# Fitting a nanobody to a bacterial NIPSNAP protein

A site that mixes oily side chains with charged and polar ones poses a chemical problem: covering nonpolar surface is generally favorable, but polar groups stripped of water need new partners. Our target, a bacterial NIPSNAP domain-containing protein, presents such a mixture across its helices and strands. All structures and binding effects here are model predictions, not experimental findings.

Target sequence: MIYLHVTVKVQRGKMKEWTKIFEEKLLPAMNKHGQRLIGAWKTSVGPYDEVIDLYAFEDFTEFQKIREKLFNDPQIQEWLPKIYEITGPEESKILTPLGYGELTS

Starting nanobody: QVQLQESGGGSVQAGGSLRLSCVASGSTSSILFTDWYRQAPGKQRELVAGITSGGDIYYGDFVKGRFTISRDNAKNTVYLQMDSLKPEDTAVYYCAAQTNLRPLGSDIYWGHGTQVTVSS

Backbone model:
């Protein structure tokens, strides 16, 4: 199991618009191709206008296959320009479990 | 900008071996993944193997056990050792480099490809 950790800076005043687009347009396309959202958070204390998303993959092979499908998905391509318009810098990293600290739901 | 040059392709009898090389140049420090893909005529391009900037190695579902990917950082070169080759492995093999992790898009740089032909 590996995880994709994404930090997105949302432009001031655009948080409601971002969450609406994410939930209505991006997330359905991700679910269609098997990209599993583990959690999504807004930073309440710390850097403002920040969202953190965490996704899970079985391994790097699955990660690469799903990325290719998402990149070629017409709904993702349709909404990508609007996402770039309302967001700023983002940071992504892939995380491997240390063997302790299990996620709970 | 990243440029990729593959080499090591050719013709071999079934059961034989080949070693492919992919030399990267340009902004090589920005590379996060170096992957091998293959495409046979009339088929979709498929992942063969990859290696991350952190040294993690992964393989396509069909090639585990027969192929080995490795890297020489001093030469900016990624290798694909292909053993126990089958006629089904006949394809053009492409090296690819990815320089970002953005979930909604990525910059992928491709080499020209190298032909591998396996005779029965």
């Amino acid at each position: 199991m590996i995880y994709l950790h994404v930090t997105v800076k949302v432009q001031r005043g655009k948080m409601k618009e971002w969450t609406k687009i994410f939930e209505e347009k991006l997330l359905p396309a991700m679910n269609k191709h098997g990209q599993r959202l583990i959690g999504a958070w807004k930073t309440s204390v710390g850097p403002y206008d920040e969202v953190i998303d965490l996704y899970a993959f079985e391994d790097f092979t699955e990660f690469q296959k799903i990325r290719e499908k998402l990149f070629n998905d017409p709904q993702i391509q349709e909404w990508l320009p609007k996402i770039y318009e309302i967001t700023g810098p983002e940071e992504s990293k892939i995380l491997t479990p240390l063997g302790y600290g299990e996620l709970t739901s | 900008q990243v440029q990729l040059q593959e080499s090591g392709g050719g013709s071999v009898q079934a059961g034989g071996s080949l070693r492919l090389s992919c030399v990267a140049s340009g902004s090589t420090s920005s590379i996060l993944f170096t992957d091998w893909y293959r495409q046979a005529p009339g088929k979709q391009r498929e992942l063969v193997a990859g290696i991350t900037s952190g040294g993690d190695i992964y393989y396509g579902d069909f090639v585990k056990g027969r192929f080995t990917i490795s890297r020489d950082n001093a030469k900016n070169t990624v290798y694909l050792q292909m053993d126990s080759l089958k006629p089904e492995d006949t394809a053009v093999y492409y090296c690819a480099a990815q320089t970002n992790l953005r979930p909604l898009g990525s910059d992928i740089y491709w080499g020209h490809g190298t032909q591998v032909t396996v005779s029965s």

Numbering runs sequentially along each chain, without an antibody scheme. Target residues are labeled as such, and all others belong to the nanobody, whose binding loops are CDR1, CDR2 and CDR3. Each trial alters the baseline, the best design so far, and is compared with it.

## Trial 1

Which direction does predicted binding move with Gln98 to Pro and Ser106 to Pro in CDR3? Sharply downward. Gln98 hydrogen-bonds to target Gln64, whereas Pro98 finds no lasting contact. Position 106 only grazes target Arg67 and Phe71 either way. The lost bond or proline's backbone constraints could be responsible, and the starting design remains the baseline.

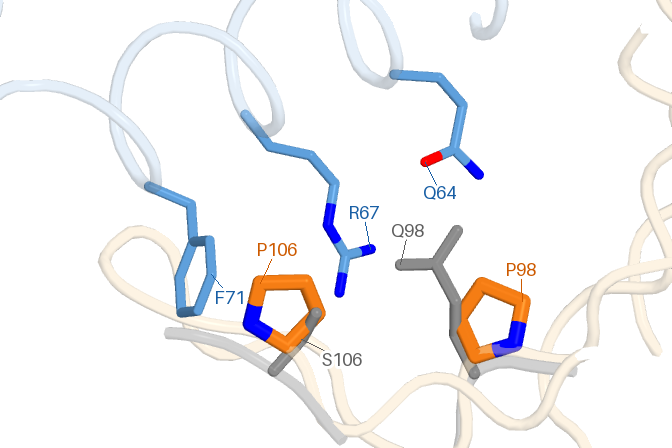
Gln98 to Pro and Ser106 to Pro, with old side chains gray, new ones orange, and target Gln64, Arg67 and Phe71 blue. Each close-up shows one of several predicted models, with close polar atoms joined by dashes; a bond that most other predictions lack is treated as absent in the text.

## Trial 2

Would Leu101 to Gly and Arg102 to Asp in CDR3 disrupt binding? No, predicted binding looks undisturbed. Glycine gives up leucine's packing against target Phe63, Ser92, Lys93 and Ile94. Both positions lose backbone hydrogen bonds to target Arg67, and Asp102 sits against the like-charged target Glu90. New packing nearby, including Pro103 against target Leu4 and Phe63, may compensate. The baseline stands.

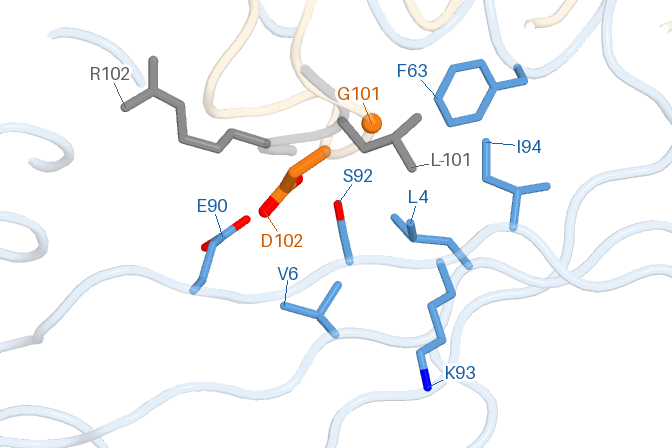
Leu101 to Gly and Arg102 to Asp, with target Phe63, Glu90, Ser92 and Ile94.

## Trial 3

Is Tyr58 to Asn in CDR2 a help, a hindrance, or neither? A large hindrance to predicted binding. Tyr58 lies against target Phe60 and Gln64 and hydrogen-bonds to the latter. With asparagine, the nanobody cannot be placed reliably, suggesting that a short amide is no substitute for the ring.

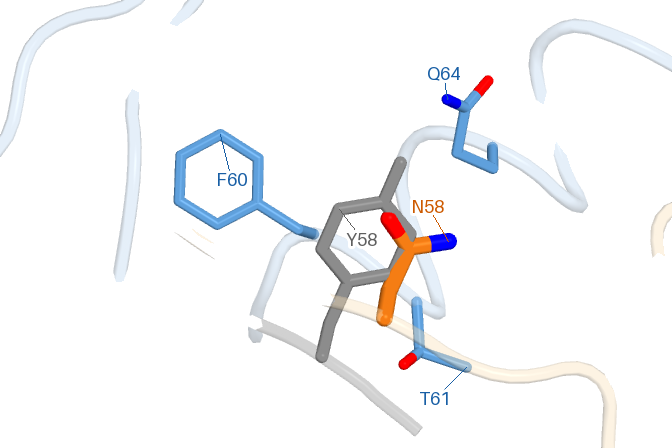
Tyr58 to Asn, with target Phe60, Thr61 and Gln64.

## Trial 4

Would Phe33 to Leu in CDR1 and Leu104 to Ile in CDR3 be worth keeping? No, predicted binding declines steeply. Phe33 touches target Phe60 and Phe63, but leucine reaches only the latter. Ile104 keeps leucine's contacts with target Leu26, Ile76 and Leu80 and adds target Leu70. The missing aromatic ring is a plausible cause, though neither change is tested alone.

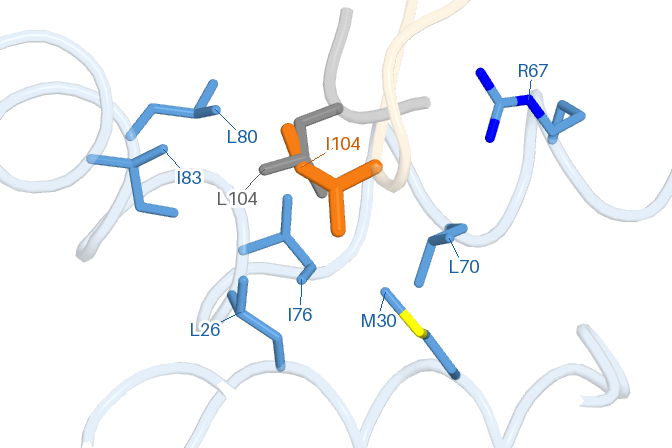
Leu104 to Ile, with target Leu26, Leu70, Ile76 and Leu80.

## Trial 5

Does the Tyr58 to Gln variant retain less affinity than the baseline? Yes, it is predicted to retain far less. Glutamine reaches farther than asparagine, yet again no dependable binding arrangement emerges. Hydrogen-bonding ability alone seems unable to replace tyrosine's fit against target Phe60 and Gln64.

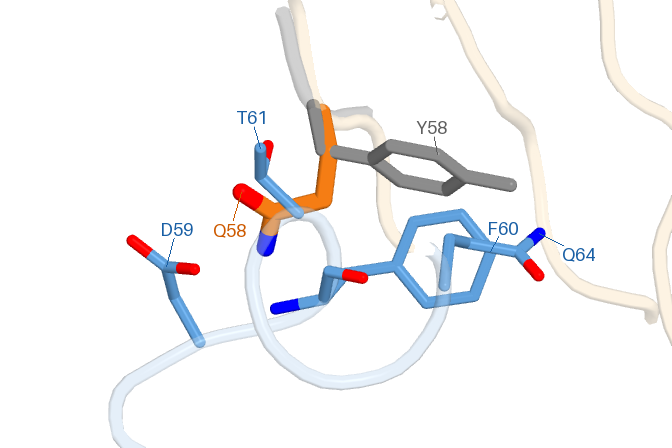
Tyr58 to Gln, with target Phe60, Thr61 and Gln64.

## Trial 6

Which way does binding move with Arg102 to Gln? Nowhere much; the prediction stays flat. The hydrogen bond to target Arg67 comes from the backbone and survives the swap. Glutamine adds contact with target Glu90, and framework Arg45 gains a salt bridge to target Glu68, without evident benefit. Arg102 stays.

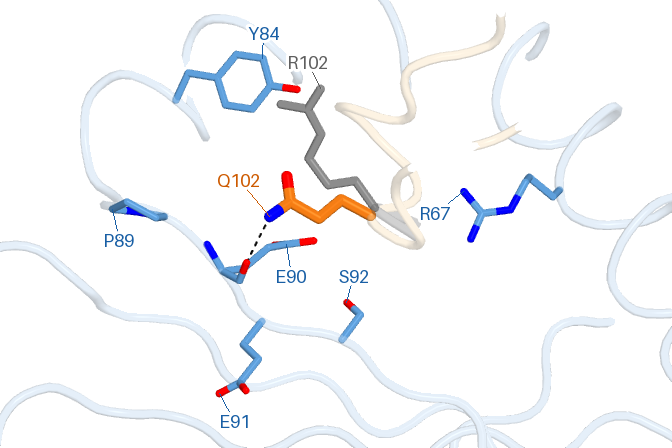
Arg102 to Gln, with target Arg67 and Glu90.

## Trial 7

Would Asp56 to Arg and Tyr59 to Ser in CDR2 disrupt binding? No, modelled binding is about the same. Position 56 rests against target Phe60 with either charge, and position 59 keeps its backbone hydrogen bond to target Thr61. Neither contact appears to need the original side chain, but the baseline is unchanged.

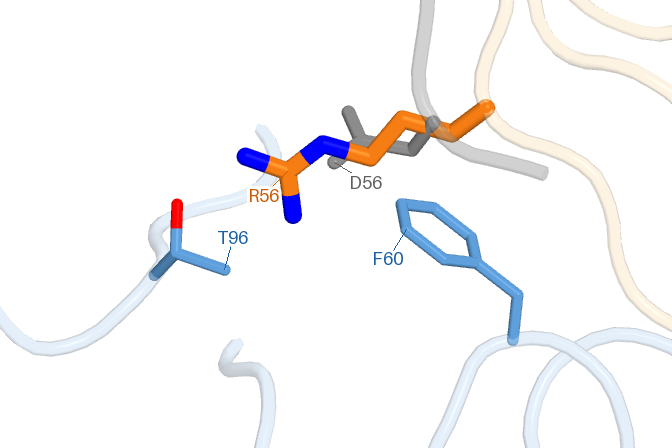
Asp56 to Arg, with target Phe60 and Thr96.

## Trial 8

What is your verdict on Asp56 to Gly with Tyr59 to Leu: help, hindrance, or neither? A hindrance, in the prediction. Leu59 preserves the backbone bond to target Thr61, but Gly56 loses contact with target Phe60, and framework Leu47 comes away from target Thr61. Alongside trial 7, this suggests that position 56 benefits from having a side chain, although Leu59 may share the blame.

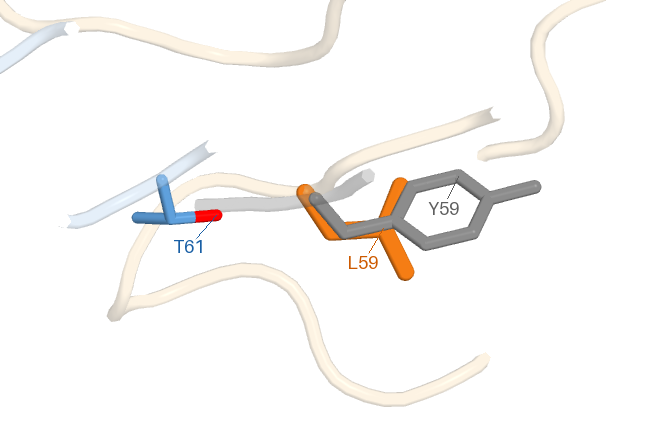
Tyr59 to Leu, with target Thr61.

## Trial 9

If Thr52 to Lys and Tyr58 to Arg were adopted in CDR2, would they be worth keeping? No, computed binding falls greatly. Both original residues lean on target Phe60, and the variant has no trustworthy placement. Long, positive side chains may suit that surface poorly, though losing Tyr58 could be enough by itself.

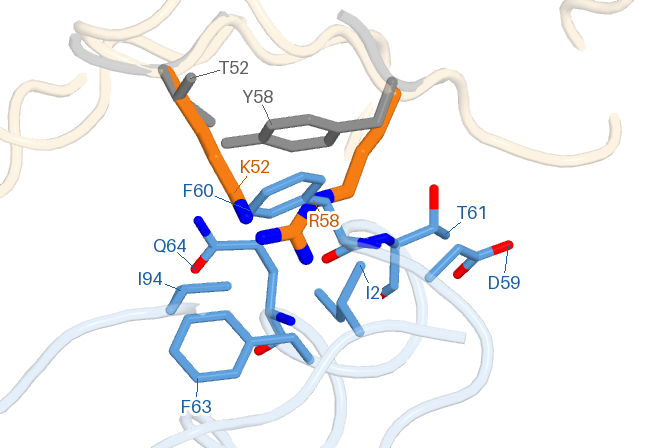
Thr52 to Lys and Tyr58 to Arg, laid onto the earlier design's pose, with target Phe60, Phe63 and Gln64.

## Trial 10

Does Tyr58 to Met leave less affinity than the baseline has? Yes, predicted affinity is much lower. Methionine is nonpolar but lacks the flat ring and hydroxyl that tyrosine offers target Phe60 and Gln64. The complex is left uncertain, so greasiness alone seems insufficient too.

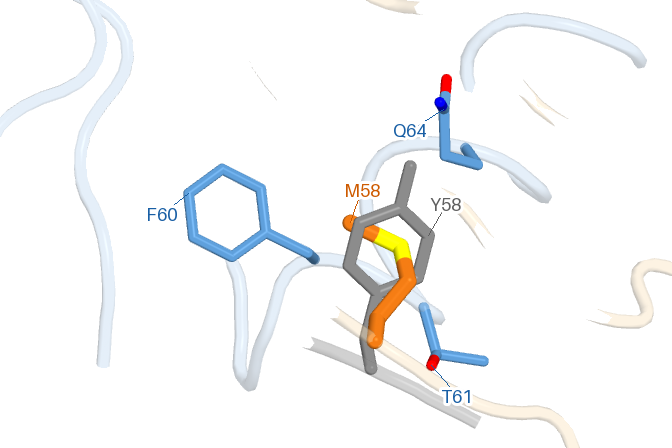
Tyr58 to Met, with target Phe60, Thr61 and Gln64.

## Trial 11

Where does predicted binding go with Arg102 to Trp? It stays roughly level. The backbone bond to target Arg67 disappears, while tryptophan lies against target Glu90 and hydrogen-bonds to it. This looks like an even trade at a tolerant position, and it is not carried forward.

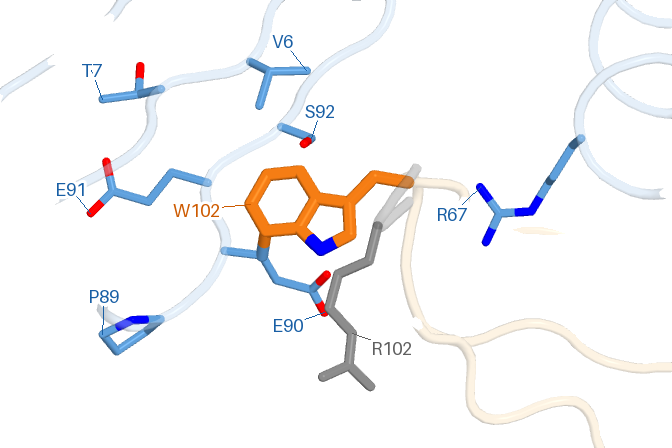
Arg102 to Trp, with target Arg67 and Glu90.

## Trial 12

Would Phe33 to Leu with Thr52 to Phe disrupt binding? Yes, severe disruption is predicted. Leu33 keeps target Phe60 but loses target Phe63, while Phe52 keeps target Phe60 and adds target Ile94. Despite gains elsewhere, Tyr58 parts from target Gln64 and Asp56 from target Phe60. The new ring may displace its neighbors, but Leu33, shared with trial 4, is also suspect.

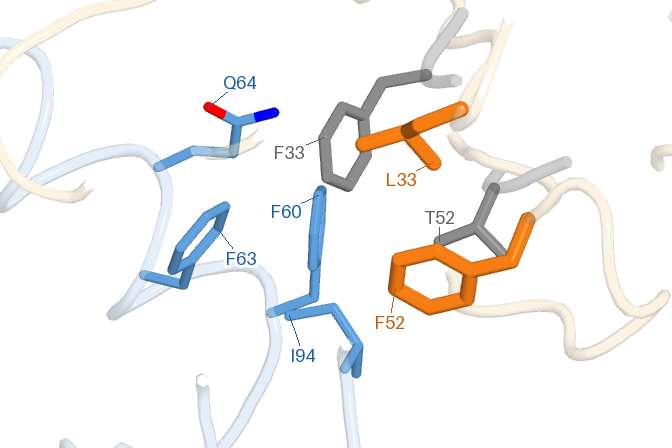
Phe33 to Leu and Thr52 to Phe, with target Phe60, Phe63, Gln64 and Ile94.

## Trial 13

Does Tyr58 to Ala help, hinder, or do neither? It greatly hinders predicted binding. Only a methyl group remains where tyrosine meets target Phe60 and Gln64, and no convincing complex results. Since even this small residue fails, the other replacements probably suffer from the missing tyrosine more than from crowding.

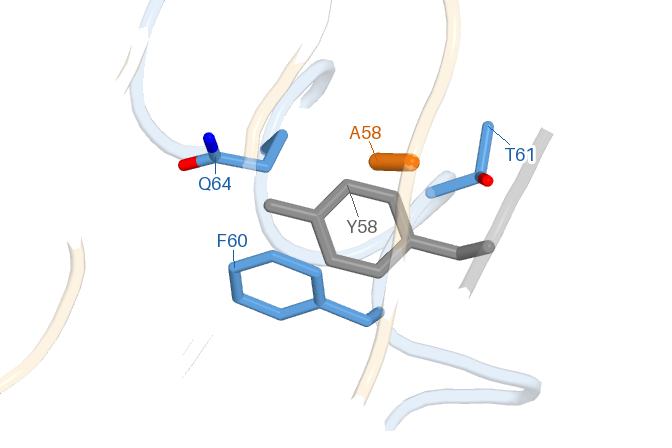
Tyr58 to Ala, with target Phe60, Thr61 and Gln64.

## Trial 14

Which direction does predicted binding take with Leu104 to Phe and Gly105 to Ser in CDR3? Upward. Phenylalanine retains the contacts with target Leu26, Ile76 and Leu80 and extends to target Met30. Where glycine only brushes target Arg67 and Phe71, serine hydrogen-bonds to target Tyr84. Fuller nonpolar packing and the new bond may each contribute, and both changes enter the baseline.

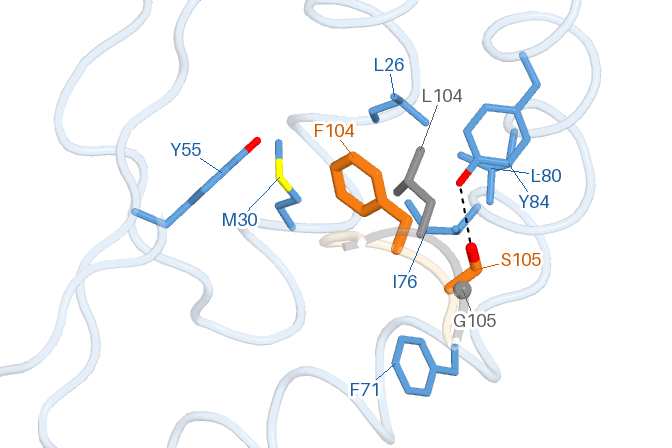
Leu104 to Phe and Gly105 to Ser, with target Leu26, Met30, Ile76, Leu80 and Tyr84.

## Trial 15

Does Pro103 to Ala in CDR3 leave less affinity than this baseline has? No, predicted affinity rises. Alanine keeps proline's contact with target Val6 and adds backbone hydrogen bonds to target Gln35, Arg67 and Glu90. Removing the ring frees a backbone NH and may let the loop settle better, even though Gln98 and Asn100 lose bonds to target Arg67. Ala103 is carried forward.

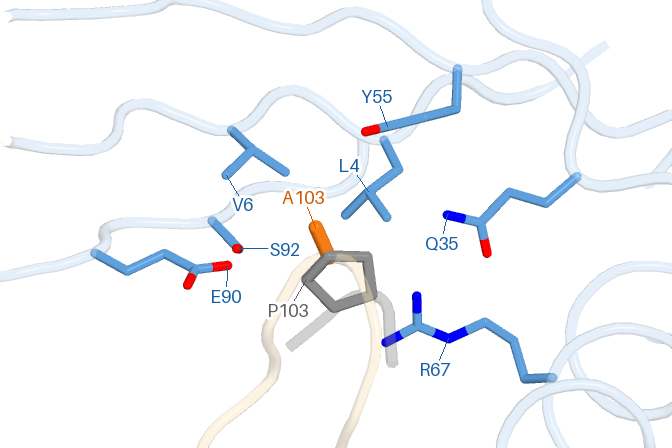
Pro103 to Ala, with target Val6, Gln35, Arg67 and Glu90.

## Trial 16

Which way does modelled binding move with Phe104 to Gly and Ile108 to Leu in CDR3? Far downward. Phe104 by now nestles among target Phe22, Leu26, Met30, Ile76 and Leu80, while glycine offers only a backbone hydrogen bond to target Gln77. Leu108 also loses isoleucine's contact with target Phe71. Emptying the hydrophobic pocket is the likely main cost, though the pairing prevents certainty.

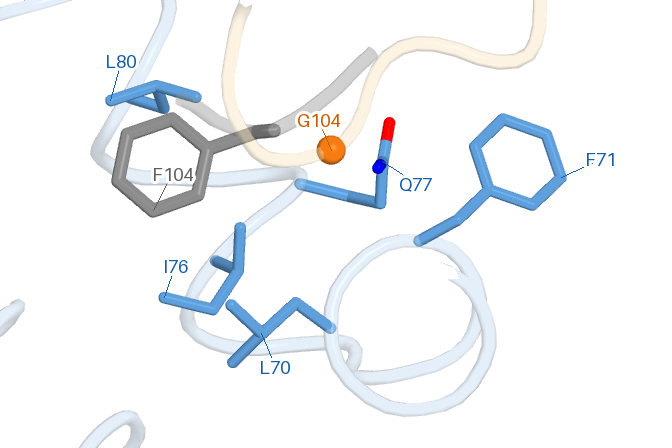
Phe104 to Gly, with the old binder laid onto the new pose, beside target Ile76, Gln77 and Leu80.

## Trial 17

Would Ala103 to Glu and Ile108 to Tyr disrupt binding? No, they enhance predicted binding. Glu103 keeps contact with target Val6 and backbone bonds to target Arg67 and Glu90, though not to target Gln35. It also reaches target Asp53 and Tyr55, hydrogen-bonding to the latter. Tyr108, like isoleucine, rests on target Phe71. The added reach, the aromatic pairing or both may outweigh placing glutamate near the negative target Asp53 and Glu90. Both changes join the baseline.

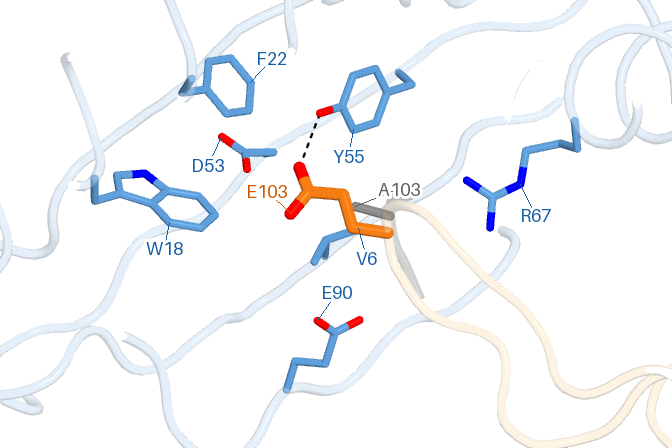
Ala103 to Glu, with target Val6, Asp53, Tyr55, Arg67 and Glu90.

## Trial 18

Are Tyr59 to Glu and Tyr108 to Val a help, a hindrance, or neither? Neither, really, for predicted binding. Glu59 maintains the backbone bond to target Thr61, and Val108 still meets target Phe71, suggesting that neither position needs a ring. The baseline keeps both tyrosines.

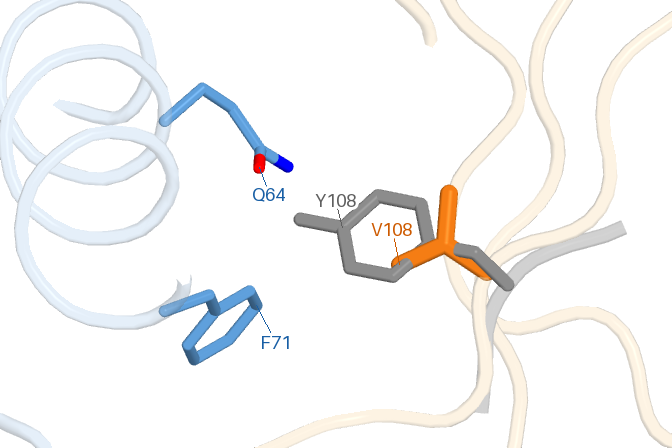
Tyr108 to Val, with target Gln64 and Phe71.

## Trial 19

Would Leu101 to Tyr and Arg102 to Thr be worth keeping? No, predicted binding drops sharply. Tyr101 preserves packing against target Leu4, Ser92 and Ile94 and adds a hydrogen bond to the target Ser92 backbone. Thr102 still contacts target Arg67 and Glu90, but positions 102 and 105 lose their hydrogen bonds to target Tyr84, and Ser106 leaves target Phe71. Tyrosine's bulk or threonine's branching may shift the loop unfavorably, despite new contacts elsewhere.

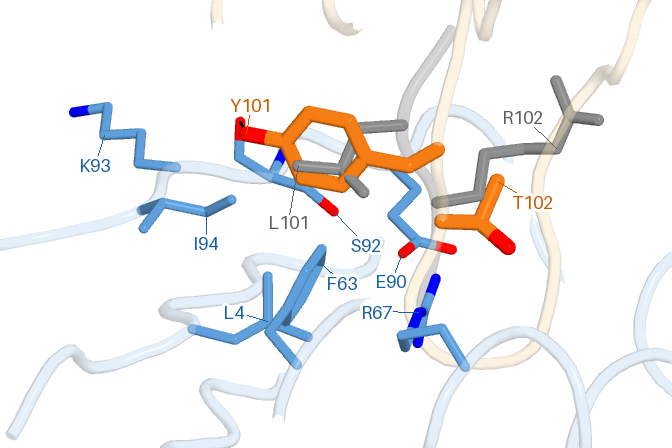
Leu101 to Tyr and Arg102 to Thr, with target Leu4, Arg67, Glu90, Ser92 and Ile94.

## What this target wants

The best design comes from trial 17 and carries Pro103 to Glu (by way of Ala), Leu104 to Phe, Gly105 to Ser and Ile108 to Tyr. It is predicted to bind far better than the start, with a confidently modelled interface.

Final nanobody: QVQLQESGGGSVQAGGSLRLSCVASGSTSSILFTDWYRQAPGKQRELVAGITSGGDIYYGDFVKGRFTISRDNAKNTVYLQMDSLKPEDTAVYYCAAQTNLREFSSDYYWGHGTQVTVSS

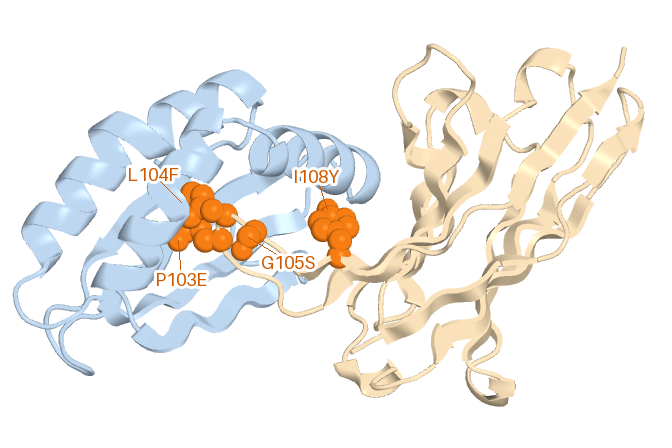
The final complex, with the target pale blue, the binder pale orange and side chains that differ from the start as orange spheres.

The predictions favor aromatic side chains against the target helix bearing Phe60, Phe63 and Gln64. Tyr58 is the clearest case, since every replacement tried fares far worse. Phe33 and the hydrogen-bonding Gln98 also look worth preserving, though their evidence comes from paired changes.

In CDR3, the predictions favor a large hydrophobic residue at 104 for the pocket between the target's helices, together with a small hydrogen-bonding residue at 105 for target Tyr84. Position 103 appears to benefit from a backbone free to hydrogen-bond, and it accommodates a glutamate reaching target Tyr55. At 108, Ile, Tyr and Val all maintain contact with target Phe71. Positions 59 and 102, which bond partly or wholly through the backbone, accept varied side chains.

The predictions argue against replacing Tyr58 and, less certainly because the changes come in pairs, against glycine at 56 or 104, prolines at 98 and 106, bulky residues at 52, and Tyr101 combined with Thr102.